# Substitutions in a minibinder against Cse2/CasB

The target is the type I-E CRISPR-associated protein Cse2/CasB from Kitasatospora, or possibly one domain of it.

Target sequence: MTDLTTSPPDAPRTHARRFVDRIDALLRDNGAARRALATGLRPWNGEPQGGMHPYVATWLPDGLHPQRERAYYTVAALMTTTRRAGIGTGISIGDALARASRTVSATTTESSLRRLTTYTTAGPYTHLRGAVRLTDAGGALLDWERLLRELDSWYFTGRRTCTQWQQDYYRTTQPRPTNTTNDSE

Starting minibinder, 69 residues: FLEEMAEYFASQLDSKDPDDKATAKALKKAAESGDYSELYKLIKKLFKEGKIKNIEAYNFAAYDLKRQI

Structure prediction before any mutation:
Amino acid sequence: MTDLTTSPPDAPRTHARRFVDRIDALLRDNGAARRALATGLRPWNGEPQGGMHPYVATWLPDGLHPQRERAYYTVAALMTTTRRAGIGTGISIGDALARASRTVSATTTESSLRRLTTYTTAGPYTHLRGAVRLTDAGGALLDWERLLRELDSWYFTGRRTCTQWQQDYYRTTQPRPTNTTNDSE
Amino acid sequence: FLEEMAEYFASQLDSKDPDDKATAKALKKAAESGDYSELYKLIKKLFKEGKIKNIEAYNFAAYDLKRQI
Repeated sequence: MTDLTTSPPDAPRTHARRFVDRIDALLRDNGAARRALATGLRPWNGEPQGGMHPYVATWLPDGLHPQRERAYYTVAALMTTTRRAGIGTGISIGDALARASRTVSATTTESSLRRLTTYTTAGPYTHLRGAVRLTDAGGALLDWERLLRELDSWYFTGRRTCTQWQQDYYRTTQPRPTNTTNDSE
Repeated sequence: FLEEMAEYFASQLDSKDPDDKATAKALKKAAESGDYSELYKLIKKLFKEGKIKNIEAYNFAAYDLKRQI
């Protein structure tokens, strides 16, 4: 009897996945790229930072909606702030905050989650850098591909994404319901 | 991107209306196949029929879809 406990990946890598894989590789090997991408950590002023264009612009079609453009530039910049990557793991920022809460204050991570998930159509950008810092401090492996896809679709899915991040956090931090009647334990 | 866009517009349709059910299926199929032209036609049709309440969502989708056609 063959028992498949996990399914192998059987789809080509998404555009988002190829992008974050490339940024990750650049950050390992190219100090100039790291410095240029880190300029995107500055507050957003309506335009991408010009120094990032050599590393990001070739991934984007001409005339991409500015809100989608922001998602790519922002994730590339945020990746410069962490040394750990969970690319492809499916770990959301809500789940990552919950995992970090074990070594970082539970009060601090919950407050960060609540600010991050106060929905706006413009995106969660005001609180995103702070949340990412907490996940890194707690050693959690945030999936950059997932975050990029969530930000890229934010106009259509952002309200549901905020709910999902909250659910991910509390499913991880709260005790699972016990079932003492069934567990002949 | 396209599947999330299609799901957004489909969610605003009446699940009890056979024409809306057919349109929801067509949206999903067009998004899964990457058919920008068909997706744009469907969304534009819904807009003209008054079934898209959020004009900003329509303009966002039209902006992106028209550039791919």

The site combines the target's helical residues Arg68, Ser153, Tyr155, Phe156 and Thr157 with a loop carrying Gly63 and His65. The binder meets it with its N-terminal residue, helix 1 and helix 4. However plausible they look, all structures and binding outcomes here are computed predictions, not measurements.

Each round makes one substitution in the parent, meaning the best binder design so far.

## Round 1: phenylalanine 1 to glutamate

Q: Binder Phe1, in the N-terminal loop, rests against target Arg68 and Phe156. What does glutamate do here?

A: It is predicted to be harmful, and the parent stays. The variant has no reliable bound position. A possible attraction to target Arg68 apparently cannot replace the ring's packing.

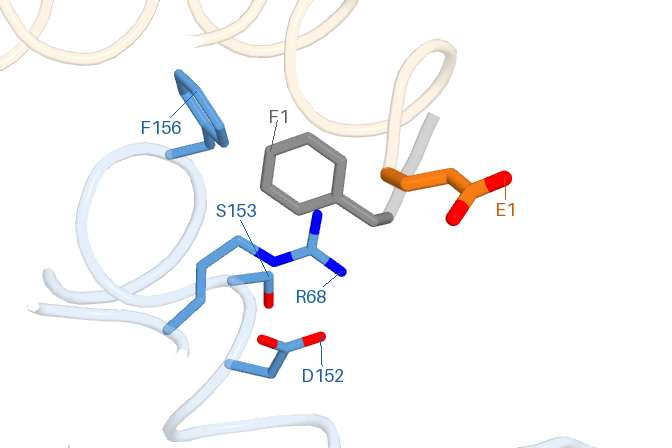
Phenylalanine 1 (gray) to glutamate (orange), with target Arg68, Asp152, Ser153 and Phe156 in blue. Dashes in these pictures mark polar contacts in a single prediction; the text goes by what most predictions agree on, which may be fewer bonds.

## Round 2: phenylalanine 1 to lysine

Q: What if lysine replaces the same binder ring beside target Arg68 and Phe156?

A: The variant is a poorer predicted binder and is dropped. Its placement is also uncertain. Since both charges fail, the missing ring is the likely common cause.

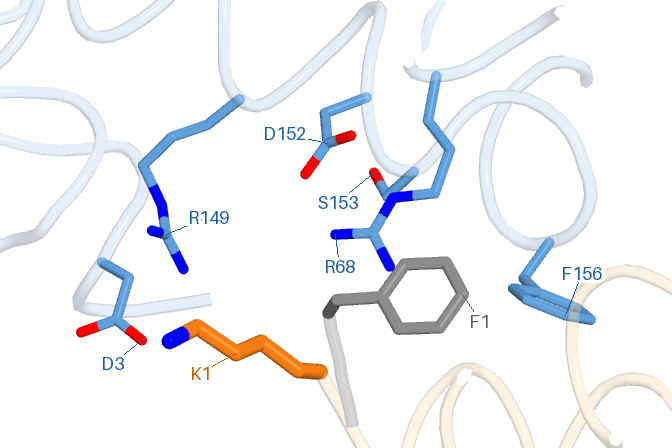
Phenylalanine 1 to lysine, with target residues including Arg68, Asp152 and Phe156.

## Round 3: phenylalanine 60 to glutamine

Q: Binder Phe60, on helix 4, touches target His65, Gln67, Tyr155 and Phe156. How does glutamine compare?

A: It is inferior by the score and is not kept. No dependable complex emerges, probably because a polar amide covers this largely aromatic patch poorly.

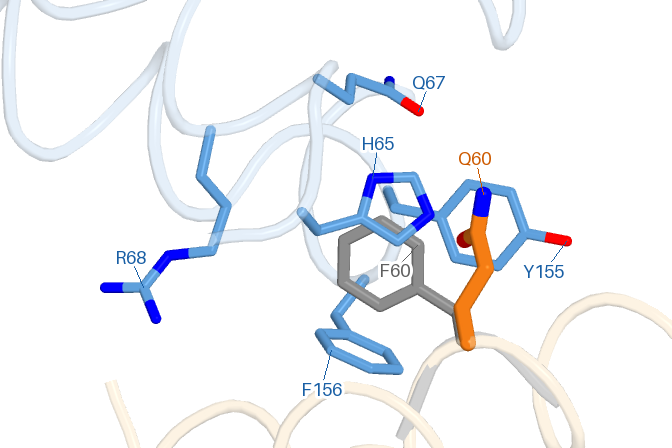
Phenylalanine 60 to glutamine, overlaid on the parent's pose, with target His65, Gln67, Arg68, Tyr155 and Phe156.

## Round 4: glutamate 56 to glutamine

Q: Binder Glu56, on helix 4, makes a backbone hydrogen bond to target Tyr155. What follows from changing it to glutamine?

A: Predicted binding is about the same, and the parent remains. A backbone bond need not depend on side-chain charge, but the variant's placement is too uncertain to show whether the bond survives.

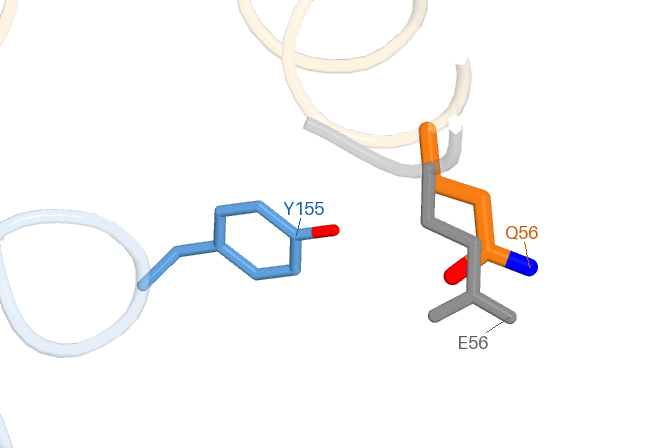
Glutamate 56 to glutamine, with target Tyr155.

## Round 5: aspartate 64 to histidine

Q: Binder Asp64, on helix 4, forms a salt bridge with target Arg68. How does histidine fare?

A: This substitution is expected to hurt and is discarded. The binder cannot be placed with confidence, plausibly because histidine lacks the negative charge that pairs with the arginine.

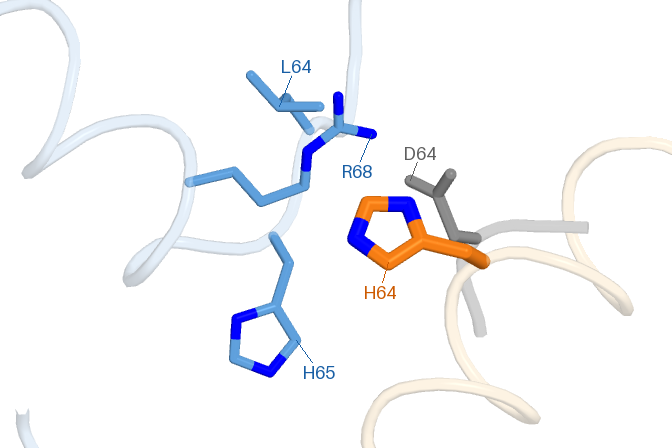
Aspartate 64 to histidine, with target Leu64, His65 and Arg68.

## Round 6: alanine 57 to isoleucine

Q: Binder Ala57, on helix 4, only grazes target Tyr155 and Phe156. What does isoleucine do here?

A: It gives a far better predicted binder, which becomes the parent. Ile57 packs against both rings, suggesting that its larger hydrocarbon side chain fills space alanine leaves empty. Binder Glu4 gains contact with target Phe156, and binder Glu56 gains packing and a hydrogen bond with target Tyr155. Binder Phe9 loses its packing on target Phe156.

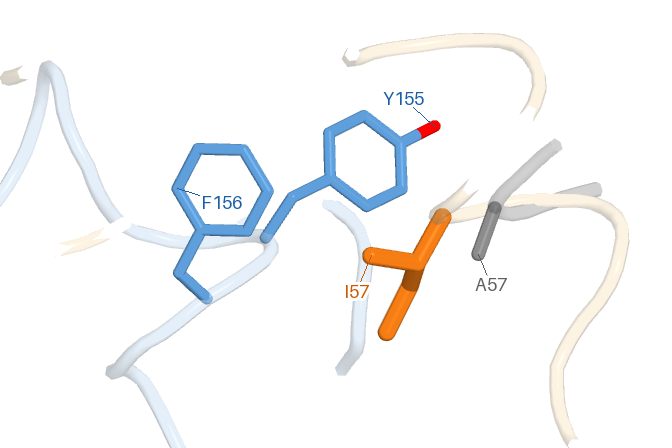
Alanine 57 to isoleucine, with target Tyr155 and Phe156.

## Round 7: phenylalanine 1 to isoleucine

Q: In this parent, binder Phe1 lies against target Arg68, Asp152 and Phe156. What happens with isoleucine?

A: The variant is far inferior by the score, so Phe1 stays. Ile1 still touches target Arg68 and Phe156, and meets Ser153 instead of Asp152. Hydrophobicity alone seems insufficient: a flat ring may fit better against arginine and phenylalanine.

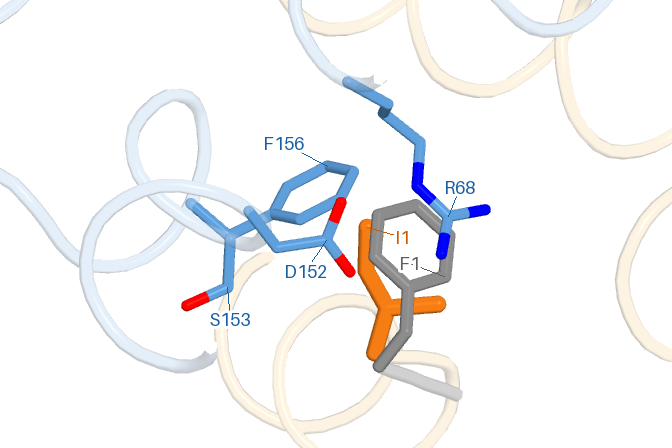
Phenylalanine 1 to isoleucine, with target Arg68, Asp152, Ser153 and Phe156.

## Round 8: isoleucine 57 to threonine

Q: Binder Ile57 sits against target Tyr155 and Phe156. How does threonine, also branched, compare?

A: It is predicted to be very harmful and is rejected. Thr57 touches the same rings, so contact partners alone do not explain the drop. Its smaller, more polar side chain probably packs less well.

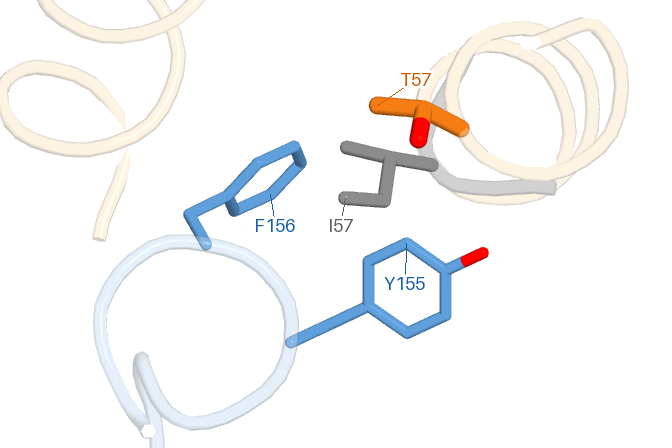
Isoleucine 57 to threonine, with target Tyr155 and Phe156.

## Round 9: phenylalanine 60 to methionine

Q: Binder Phe60 now contacts target His65, Arg68, Tyr155 and Phe156. What is the effect of methionine?

A: The result is a far poorer predicted binder, and the parent stands. No convincing bound arrangement appears. A flexible nonpolar chain seems unable to replace the broad, rigid ring.

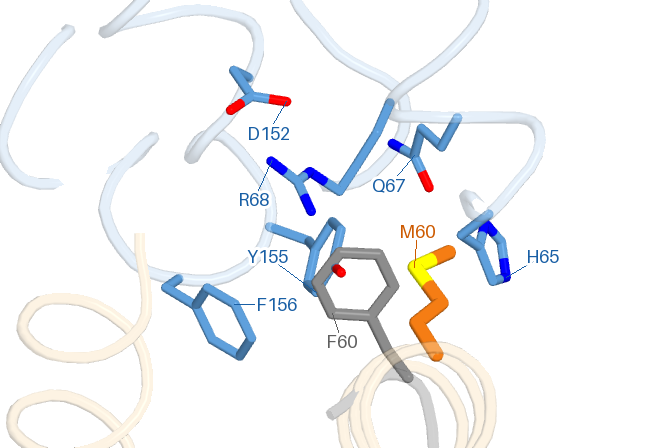
Phenylalanine 60 to methionine, with target residues including His65, Arg68, Tyr155 and Phe156.

## Round 10: phenylalanine 60 to glutamine

Q: With binder Ile57 present, what happens when glutamine replaces the ring touching target His65, Arg68, Tyr155 and Phe156?

A: It is expected to hurt greatly and is dropped. The complex is again uncertain, suggesting that the added packing nearby does not make the ring dispensable.

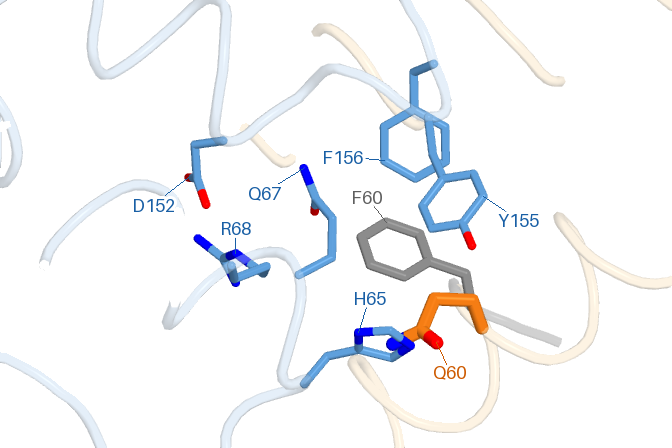
Phenylalanine 60 to glutamine, overlaid on the parent's pose, with target residues including His65, Arg68, Tyr155 and Phe156.

## Round 11: isoleucine 57 to serine

Q: Binder Ile57 packs against target Tyr155 and Phe156. How does serine fare in its place?

A: By the score it is far inferior, so Ile57 remains. The variant lacks a trustworthy placement. Like alanine and threonine, serine probably offers these rings too little nonpolar surface.

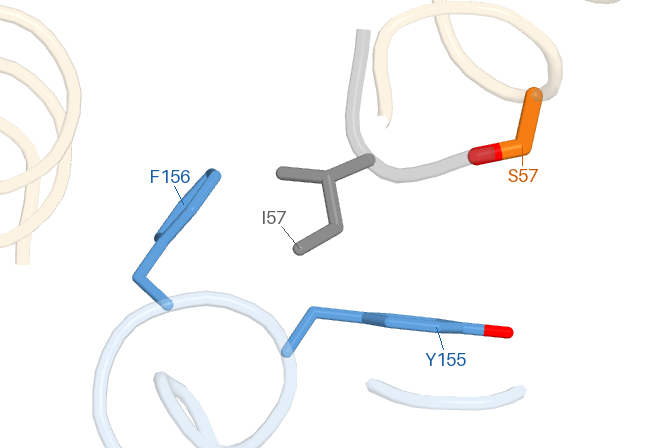
Isoleucine 57 to serine, overlaid on the parent's pose, with target Tyr155 and Phe156.

## Round 12: serine 33 to proline

Q: Binder Ser33, on helix 2, has no consistent contact with the target. What does proline do here?

A: Proline is predicted to be harmful and is not adopted. It makes no lasting contact either, so contacts do not explain the result. Lacking a backbone amide hydrogen, it may disturb the helix.

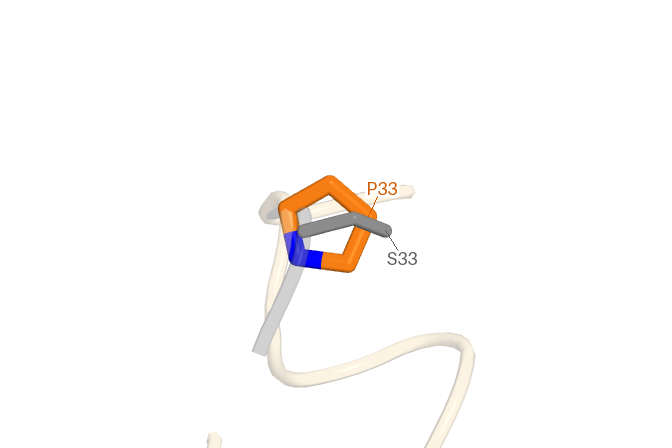
Serine 33 to proline, with no target residue close enough to draw.

## Round 13: glutamate 4 to alanine

Q: Binder Glu4, on helix 1, lies along target Ser153, Phe156 and Thr157. How does alanine compare?

A: It makes a poorer predicted binder, so Glu4 stays. Ala4 reaches only target Phe156, and binder Tyr63 loses a hydrogen bond to the backbone of target Gly63. The longer side chain may help seat the whole binder.

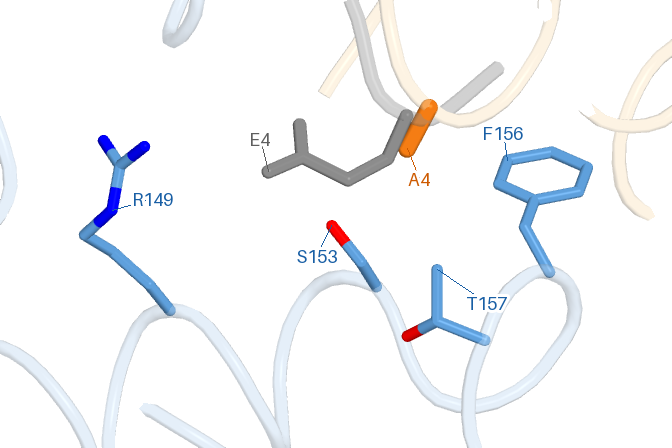
Glutamate 4 to alanine, with target Arg149, Ser153, Phe156 and Thr157.

## Round 14: aspartate 64 to glutamate

Q: Binder Asp64 pairs with target Arg68 in a salt bridge. What is the effect of glutamate?

A: This variant is far superior by the score and becomes the parent, retaining Ile57. Binder Glu64 keeps the salt bridge, packs against target His65 and Arg68, and hydrogen-bonds to the His65 backbone. The extra methylene likely lets the acid reach the loop while still pairing with the arginine.

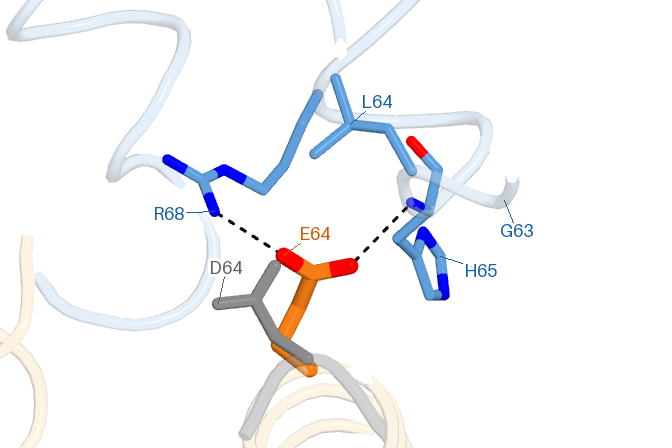
Aspartate 64 to glutamate, with target Gly63, Leu64, His65 and Arg68.

## Round 15: alanine 24 to isoleucine

Q: Binder Ala24, on helix 2, makes no sustained target contact. What happens with isoleucine?

A: The substitution is predicted to be harmless but brings no clear gain, so the parent is unchanged. Ile24 does not engage the target either, which probably explains why its bulk matters little.

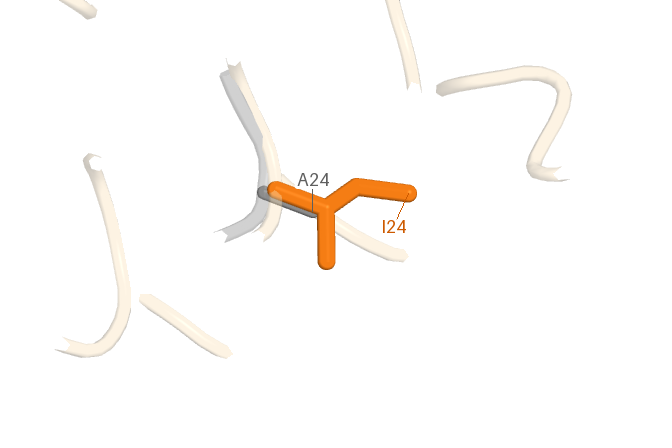
Alanine 24 to isoleucine, with no target residue near enough to show.

## Round 16: serine 15 to proline

Q: Binder Ser15 lies in a loop with no regular target partner. How does proline fare?

A: The two designs are about level by the score, and Ser15 stays. Pro15 also has no regular partner. This loop may accommodate proline more readily than helix 2 does.

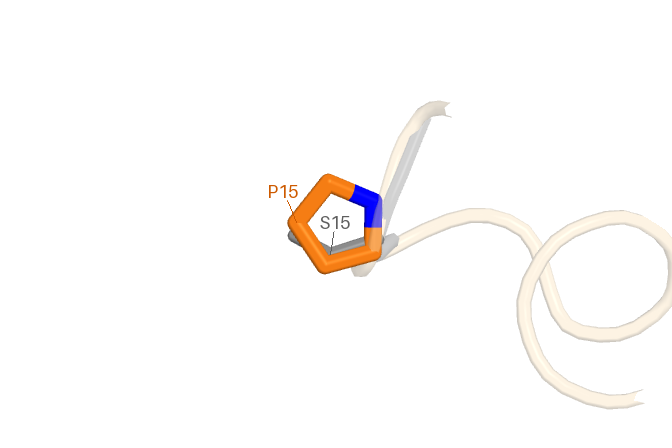
Serine 15 to proline, with no target residue within drawing range.

## Round 17: arginine 67 to methionine

Q: Binder Arg67, on helix 4, touches target Gly63 and Leu64 and lies near the like charge of target Arg68. What does methionine do here?

A: It is expected to hurt substantially and is discarded. Met67 touches only target Gly63. Arginine's fuller contact with the loop apparently outweighs any repulsion between the charges.

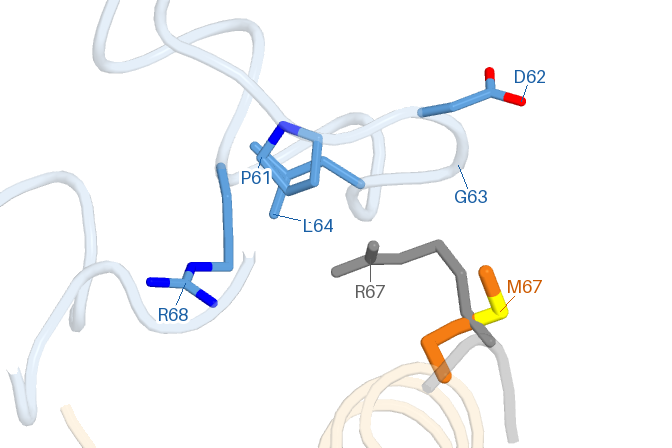
Arginine 67 to methionine, with target Pro61, Asp62, Gly63, Leu64 and Arg68.

## Round 18: phenylalanine 9 to aspartate

Q: Binder Phe9, on helix 1, just brushes target Phe156. How does aspartate compare?

A: The variant is a far poorer predicted binder and is not kept. It has no reliable bound position. So slight a contact hardly explains this; the ring may instead support the binder's own core, where a charge would be disruptive.

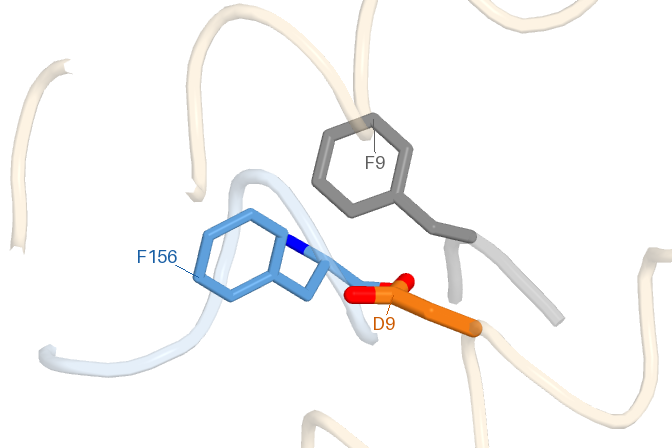
Phenylalanine 9 to aspartate, overlaid on the parent's pose, with target Phe156.

## The resulting design

The best design carries alanine 57 to isoleucine and aspartate 64 to glutamate. It is a far better predicted binder than the start, with a confidently modelled interface.

Final sequence: FLEEMAEYFASQLDSKDPDDKATAKALKKAAESGDYSELYKLIKKLFKEGKIKNIEIYNFAAYELKRQI

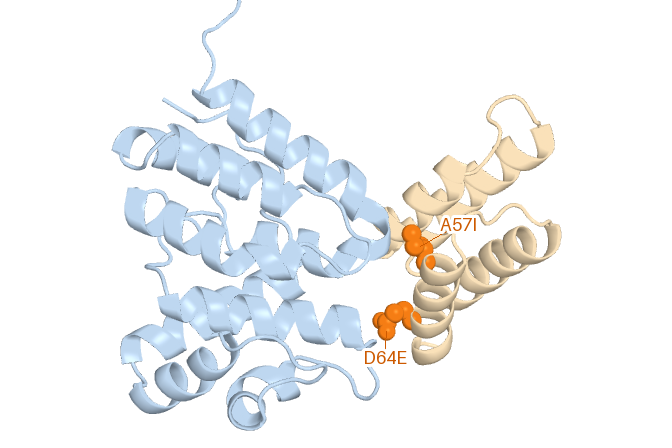
The final complex, with the target pale blue, the binder pale orange and the substituted Ile57 and Glu64 side chains as orange spheres.

## What this target wants from a binder

The predictions favor close nonpolar packing around target Tyr155 and Phe156, with aromatic rings at binder positions 1 and 60 and a bulky hydrophobic side chain such as isoleucine at 57. Binder Glu4 extends this patch better than alanine does. Binder Met5, Tyr8 and Ala61 also touch target Phe156 but are untested, while binder Glu56 meets target Tyr155 with no demonstrated need for its charge.

Around target Arg68 and the neighboring loop, the predictions favor an acid with glutamate's reach at binder position 64 and arginine at 67. Binder Tyr63, also untested, adds a hydrogen bond to the loop's backbone.

They disfavor giving up either aromatic ring, placing small or polar residues at binder position 57, and losing the charge at 64 or 67. Aspartate at binder position 9 and proline at 33 are also predicted to hurt, probably because the interface depends on the fold behind it.